# Editing a minibinder against a DUF2203 protein

The binder covers three features of its target, a DUF2203 domain-containing protein from Acidobacteriota: a helix with leucines set among charged residues, an adjoining strand, and a proline-rich acidic loop.

Target sequence: MADEDDDQEQDETPEPPQRLFTLTEAERARQELEPFLVEAMDSRKKLSGLENELAAVSARIMMMGGIIVPYEKLAAVRMEHQQLAETLKTALNRILETGCLVKDLDVGLLDFPAVINHQDVYLCWKLGEDRIRFYHRQDEGFANRKPLDPRDLGPGDTVQ

Starting binder: MSKKERRKKIKKELRKLIKEYSKYLTPEDQRFLLKLIRSAGNESELEEVFTIFDIFVSYDKAKQ

The 64-residue minibinder meets this surface with its second and third helices. Every structure and every effect on binding here is a computational call, not a measurement.

## K35I

Problem: Does K35I damage the interface between binder and target?

Solution: Yes, predicted binding suffers badly. On the binder's second helix, Lys35 lies against target Gly99 and Leu101 and hydrogen-bonds to the Gly99 backbone. Isoleucine's side chain cannot make that bond, and the mutant has no reliable docking position.

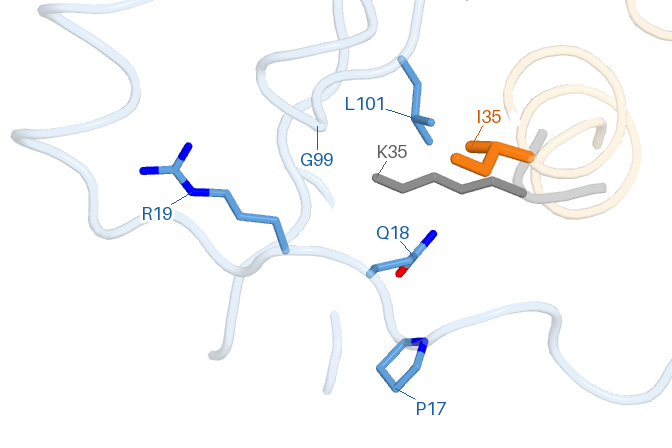
K35I near target Gly99 and Leu101, with the old side chain gray, the new one orange and target residues blue. In every panel, a dashed line is a polar contact in that particular model; the text counts only contacts that most of the models share.

## F32G/L34R

Problem: How does binding shift, if at all, with F32G/L34R?

Solution: It is predicted to fall sharply. Binder Phe32 covers target Asn93, Leu96 and Glu97, whereas glycine only grazes Leu96. Nearby on the second helix, residue 34 hardly reaches target Glu15 in either form. The binder shifts and loses some packing along the target strand, though neither edit can be blamed alone.

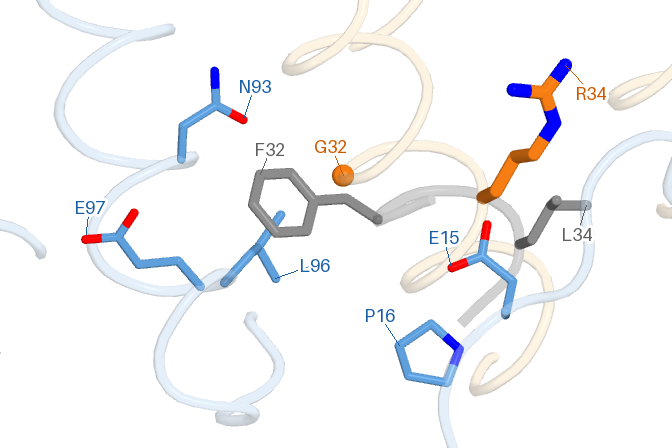
F32G/L34R with target Glu15, Asn93, Leu96 and Glu97.

## R38E/S39P

Problem: Would R38E/S39P bind more weakly or more strongly than the starting design?

Solution: Far more weakly, by prediction, with no dependable placement. Binder Arg38 originally rests on target Glu15, while Ser39 touches target Leu101 and Tyr122 and bonds through its backbone to Lys103. Glutamate may repel Glu15, and proline may distort the second helix.

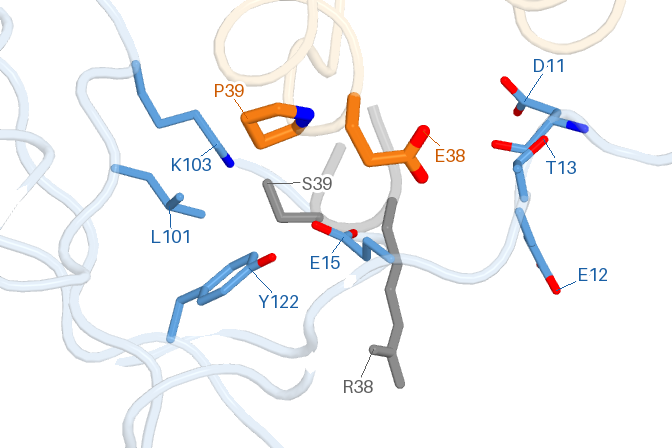
R38E/S39P with target Glu15, Leu101, Lys103 and Tyr122.

## K35L/I52L

Problem: Does binding survive K35L/I52L intact?

Solution: No, computed binding weakens greatly, and the docking becomes uncertain. Leucine removes the amine that bonds to target Gly99, while the third-helix edit reshapes the side chain facing target Val102. Either could contribute.

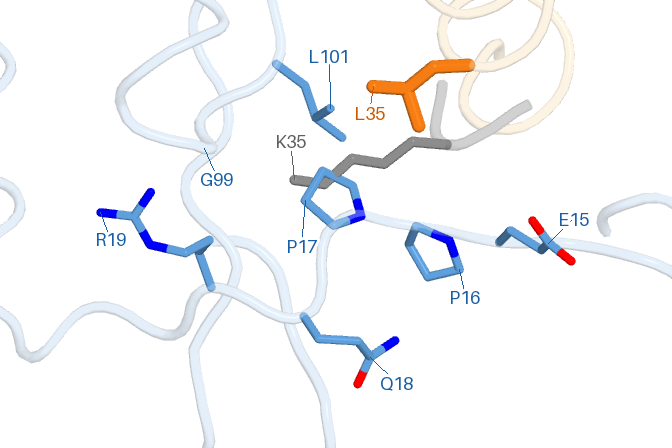
The K35L edit near target Gln18, Gly99 and Leu101.

## K35R

Problem: True or false: with K35R, the binder no longer binds as well as the starting design.

Solution: False; it is predicted to bind better. Arginine keeps a long, positive side chain, but loses the bond to target Gly99 and only brushes Gln18, Leu96, Gly99 and Leu101. Elsewhere, binder Tyr59 gains a hydrogen bond to target Glu86. The local contacts do not readily explain the gain. K35R is carried forward in the best design so far.

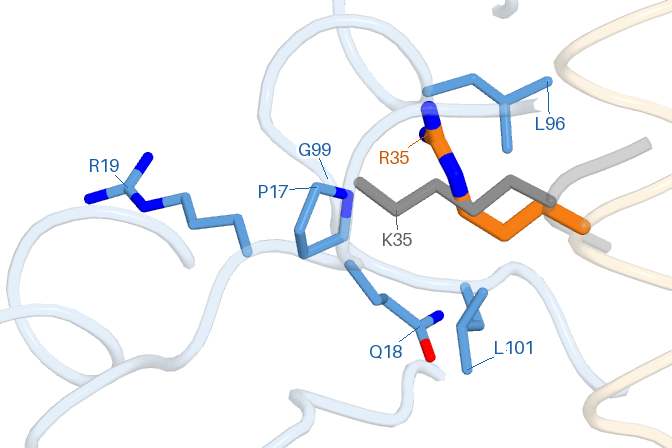
K35R among target Gln18, Leu96, Gly99 and Leu101.

## S39Y

Problem: Can you tell whether S39Y harms the interface?

Solution: It does, with a large predicted loss and no trustworthy bound arrangement. The binder's small Ser39 fits against target Leu101 and Tyr122, with its backbone bonded to Lys103. A tyrosine ring probably needs more room than this close approach allows.

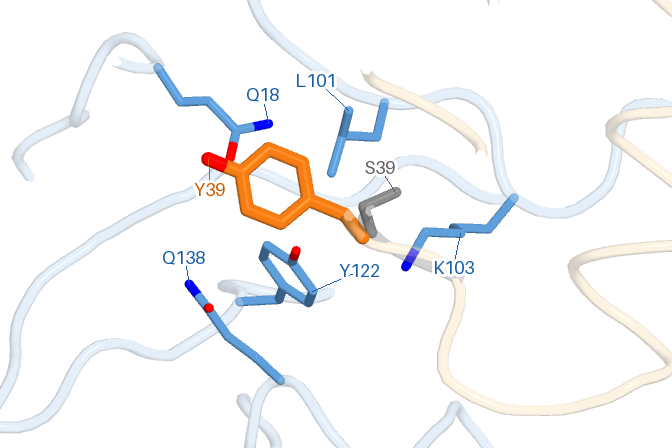
S39Y laid onto the earlier design's pose, beside target Leu101, Lys103 and Tyr122.

## F32I/L34R

Problem: Which way, if any, does F32I/L34R move binding?

Solution: Steeply downward, in the prediction. Binder Ile32 meets target Leu92, Asn93 and Leu96, and Arg34 forms a salt bridge with target Asp11. However, the binder moves, parting its Leu36 from target Leu101 and its Glu45 from target Lys103. Attractive new contacts can come at the expense of existing ones.

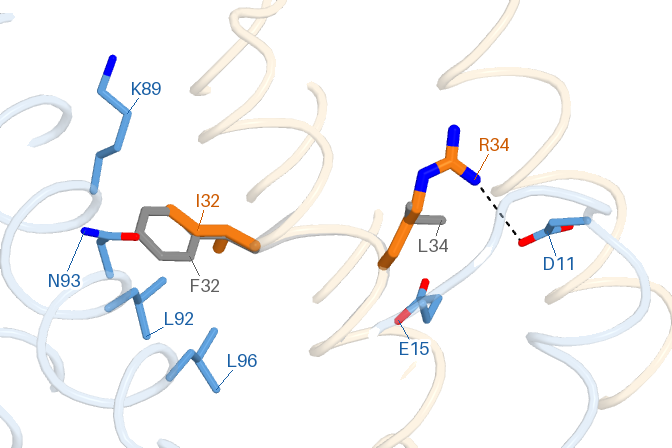
F32I/L34R near target Asp11, Leu92 and Leu96, with the old binder laid onto the new pose.

## R35L

Problem: Is the R35L mutant weaker or stronger than the best design so far?

Solution: It is expected to be much weaker. Binder Leu35 settles against target Pro16 and Gln18, but binder Glu48 stops packing against target Lys103, and Tyr59 loses its bond to target Glu86. Together with the earlier edits here, this suggests that position 35 prefers a long, positive side chain to a hydrophobic one.

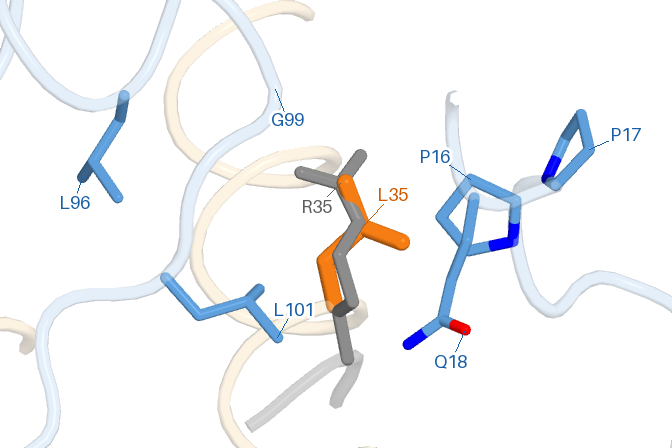
R35L with target Pro16, Gln18, Gly99 and Leu101.

## D29E

Problem: Does binding come through D29E unharmed?

Solution: No, modelled binding drops a long way. Like Asp29 on the binder's second helix, glutamate pairs with target Lys89, and it adds a hydrogen bond to Asn93. Yet the binder shifts, drawing its Phe32 off target Asn93 and Glu97 and its Leu36 off target Leu96. One extra methylene may upset the spacing.

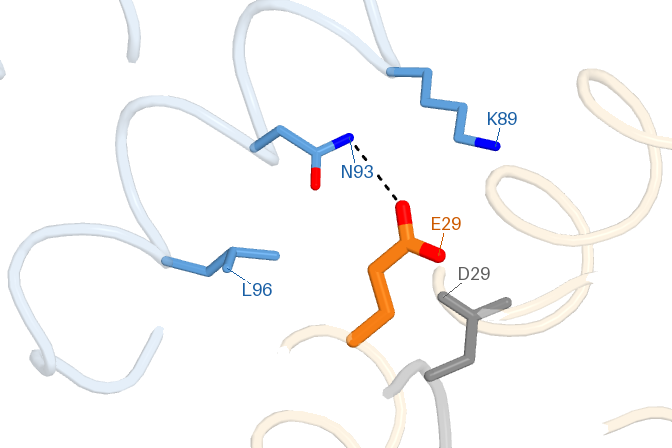
D29E beside target Lys89, Asn93 and Leu96.

## S39E/E48K

Problem: True or false: S39E/E48K binds less well than the best design so far.

Solution: True, far less well by prediction, and no convincing complex emerges. On the binder's third helix, Glu48 lies along target Lys103, Asp104 and Leu105, bonding to the Leu105 backbone. Lysine might suit Asp104, but it cannot accept that hydrogen bond, and glutamate may crowd the space binder Ser39 occupied.

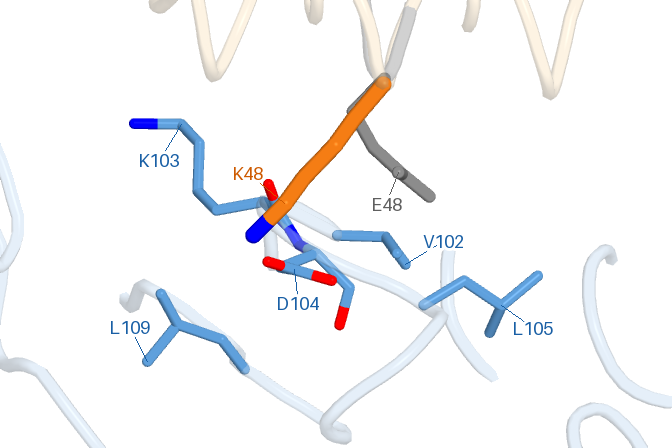
The E48K edit laid onto the earlier design's pose, near target Lys103, Asp104 and Leu105.

## E48D/F56D

Problem: Does E48D/F56D hurt the interface?

Solution: Yes, computed binding suffers heavily. Binder Asp48 leaves the strand to pair with target Arg44. Binder Phe56 had rested on target Lys89 and Leu92, whereas aspartate only pairs with Lys89. The binder is displaced, and these salt bridges apparently cannot replace the lost packing and backbone bond.

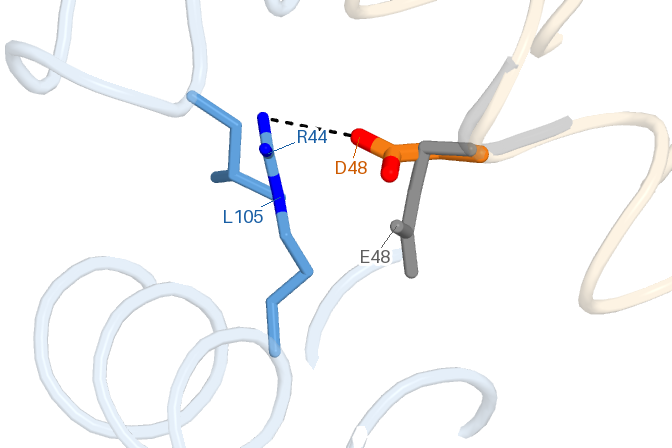
The E48D edit with target Arg44 and Leu105, the old binder laid onto the new pose.

## D29N/E45D

Problem: What shift in binding, if any, follows D29N/E45D?

Solution: A large predicted decline, with the binder's position left unresolved. Both edits alter salt bridges: asparagine removes the charge facing target Lys89, and aspartate shortens the third-helix side chain that reaches target Lys103. Their separate costs are unknown.

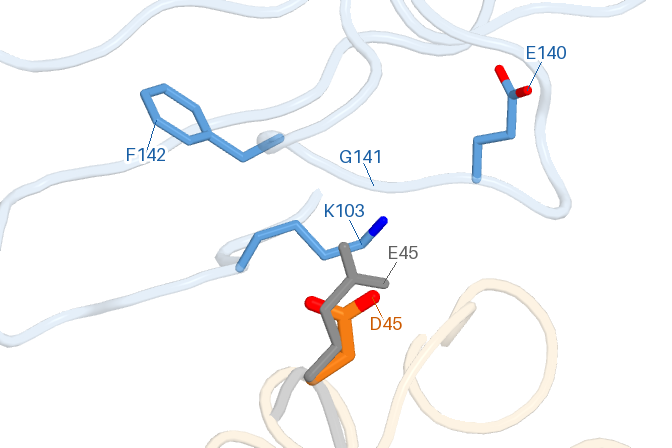
The E45D edit laid onto the earlier design's pose, near target Lys103 and Glu140.

## E48D/T51I

Problem: Would E48D/T51I loosen or tighten the hold on the target?

Solution: It is predicted to loosen it greatly, leaving no clear binding mode. Aspartate may not reproduce binder Glu48's bond to the target Leu105 backbone. Binder Thr51 only skims target Arg44, but the bulkier isoleucine could also be responsible.

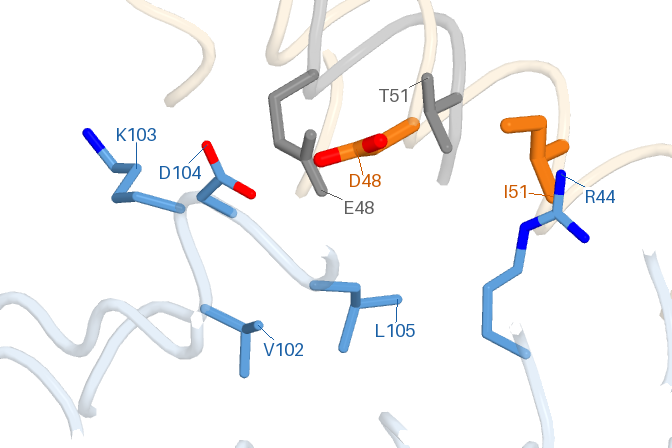
E48D/T51I with target Arg44, Lys103, Asp104 and Leu105.

## D29P

Problem: Does binding withstand D29P?

Solution: No, it weakens severely in the prediction. Proline gives up the salt bridge to target Lys89 and scarcely meets Asn93 and Leu96. As with D29E, the binder slides and its Leu36 leaves target Leu96, suggesting that Asp29 helps align the second helix.

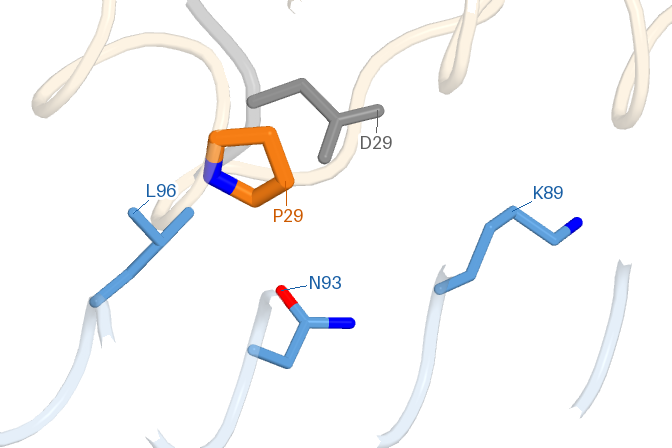
D29P beside target Lys89, Asn93 and Leu96.

## F32S/E48T

Problem: True or false: F32S/E48T falls short of the best design so far.

Solution: False; predicted binding improves. Binder Ser32 retains contact with target Leu96 alone. Binder Thr48 lies against target Val102, Lys103 and Asp104 and bonds to the backbone of Lys103 instead of Leu105. Binder Arg35 also gains packing with target Pro16, and Leu36 with target Val102.

Threonine plausibly keeps a grip on the strand while removing a negative charge beside target Asp104, but neither edit is tested alone. Both join K35R in the best design so far.

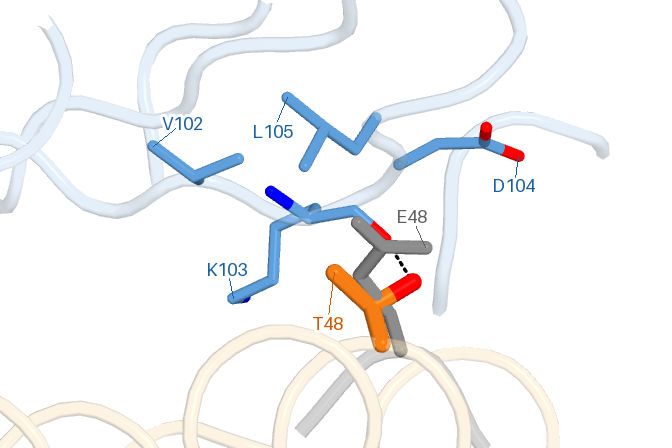
The E48T edit along target Val102, Lys103, Asp104 and Leu105.

## R38H

Problem: Would you expect R38H to damage the interface?

Solution: No, predicted binding holds about level. Binder Arg38 leans on target Glu15 and now bonds to the Pro16 backbone. Histidine both touches and hydrogen-bonds to Glu15, perhaps a fair exchange. Arg38 is retained.

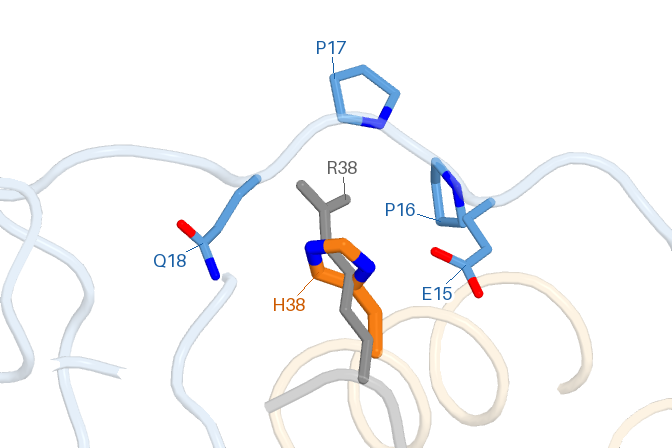
R38H beside target Glu15 and Pro16.

## D29H/L36Y

Problem: How, if at all, does binding change with D29H/L36Y?

Solution: Modelled binding goes down. Histidine trades the salt bridge with target Lys89 for a hydrogen bond to Asn93. Binder Tyr36 keeps leucine's contacts with target Leu96, Leu101 and Val102 and adds bonds to the Cys100 and Val102 backbones. The binder shifts, however, and its Tyr59 leaves target Glu86. Tyrosine's own effect remains unknown, and neither edit is kept.

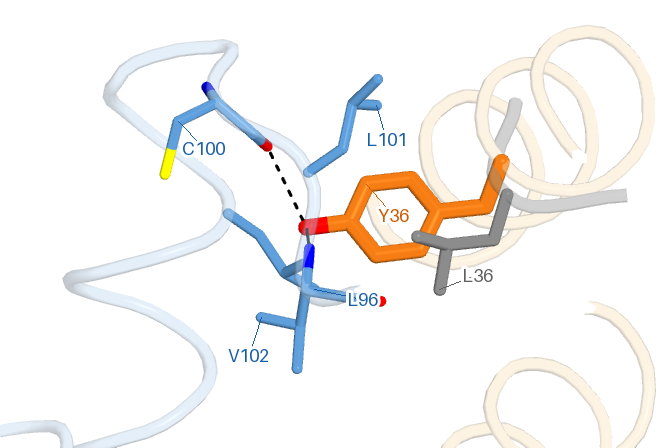
The L36Y edit among target Leu96, Cys100, Leu101 and Val102.

## K11R

Problem: Would K11R bind more weakly or more strongly than the best design so far?

Solution: Probably neither; the predictions are roughly equal. On the binder's first helix, neither lysine nor arginine keeps lasting contact with the target. Some packing lapses elsewhere, including binder Ser39 against target Tyr122, without evident cost. Lys11 stays.

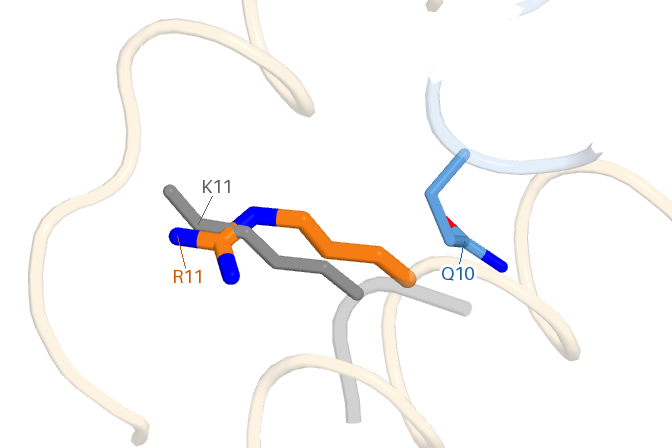
K11R with target Gln10.

## What this target wants from a binder

The best design overall is F32S/K35R/E48T, with a confidently modelled interface and far better predicted binding than the start.

Final binder: MSKKERRKKIKKELRKLIKEYSKYLTPEDQRSLLRLIRSAGNESELETVFTIFDIFVSYDKAKQ

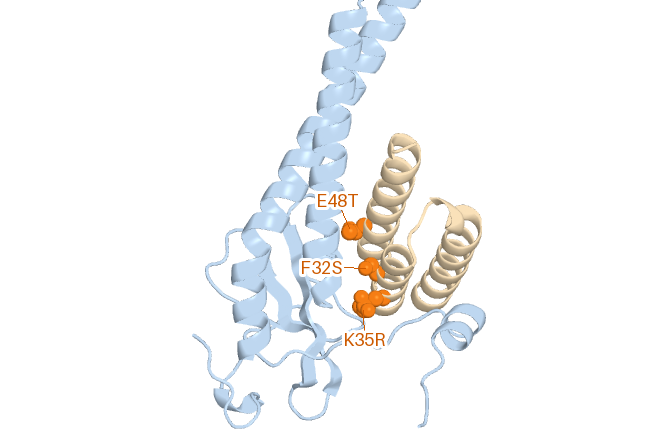
The whole final complex, with the target pale blue, the binder pale orange and side chains that differ from the start as orange spheres.

On the binder's second helix, the predictions favor aspartate at 29, paired with target Lys89, and a long, positive side chain at 35, preferably arginine. Leu36 covers the hydrophobic patch of target Leu96, Leu101 and Val102, and a small serine at 39 appears to suit the close approach to the strand. Position 32 need not be aromatic, at least alongside Thr48, and 38 accepts histidine as well as arginine.

On the third helix, the favored design places neutral Thr48 against the target strand's backbone and pairs Glu45 with target Lys103. Binder Ile52, Ile55, Phe56 and Tyr59 supply a largely hydrophobic face over target Val102, Leu88, Leu92 and Ala85, though no mutant isolates their contributions.

The predictions argue against isoleucine or leucine at binder position 35, a bulky ring at 39, and even a conservative replacement of Asp29. Arginine at 34 and aspartate or lysine at 48 also fare poorly, though they are tested only in pairs. Above all, they favor preserving how the binder sits on the target: every mutant that shifts it has weaker predicted binding, whatever new bonds it makes.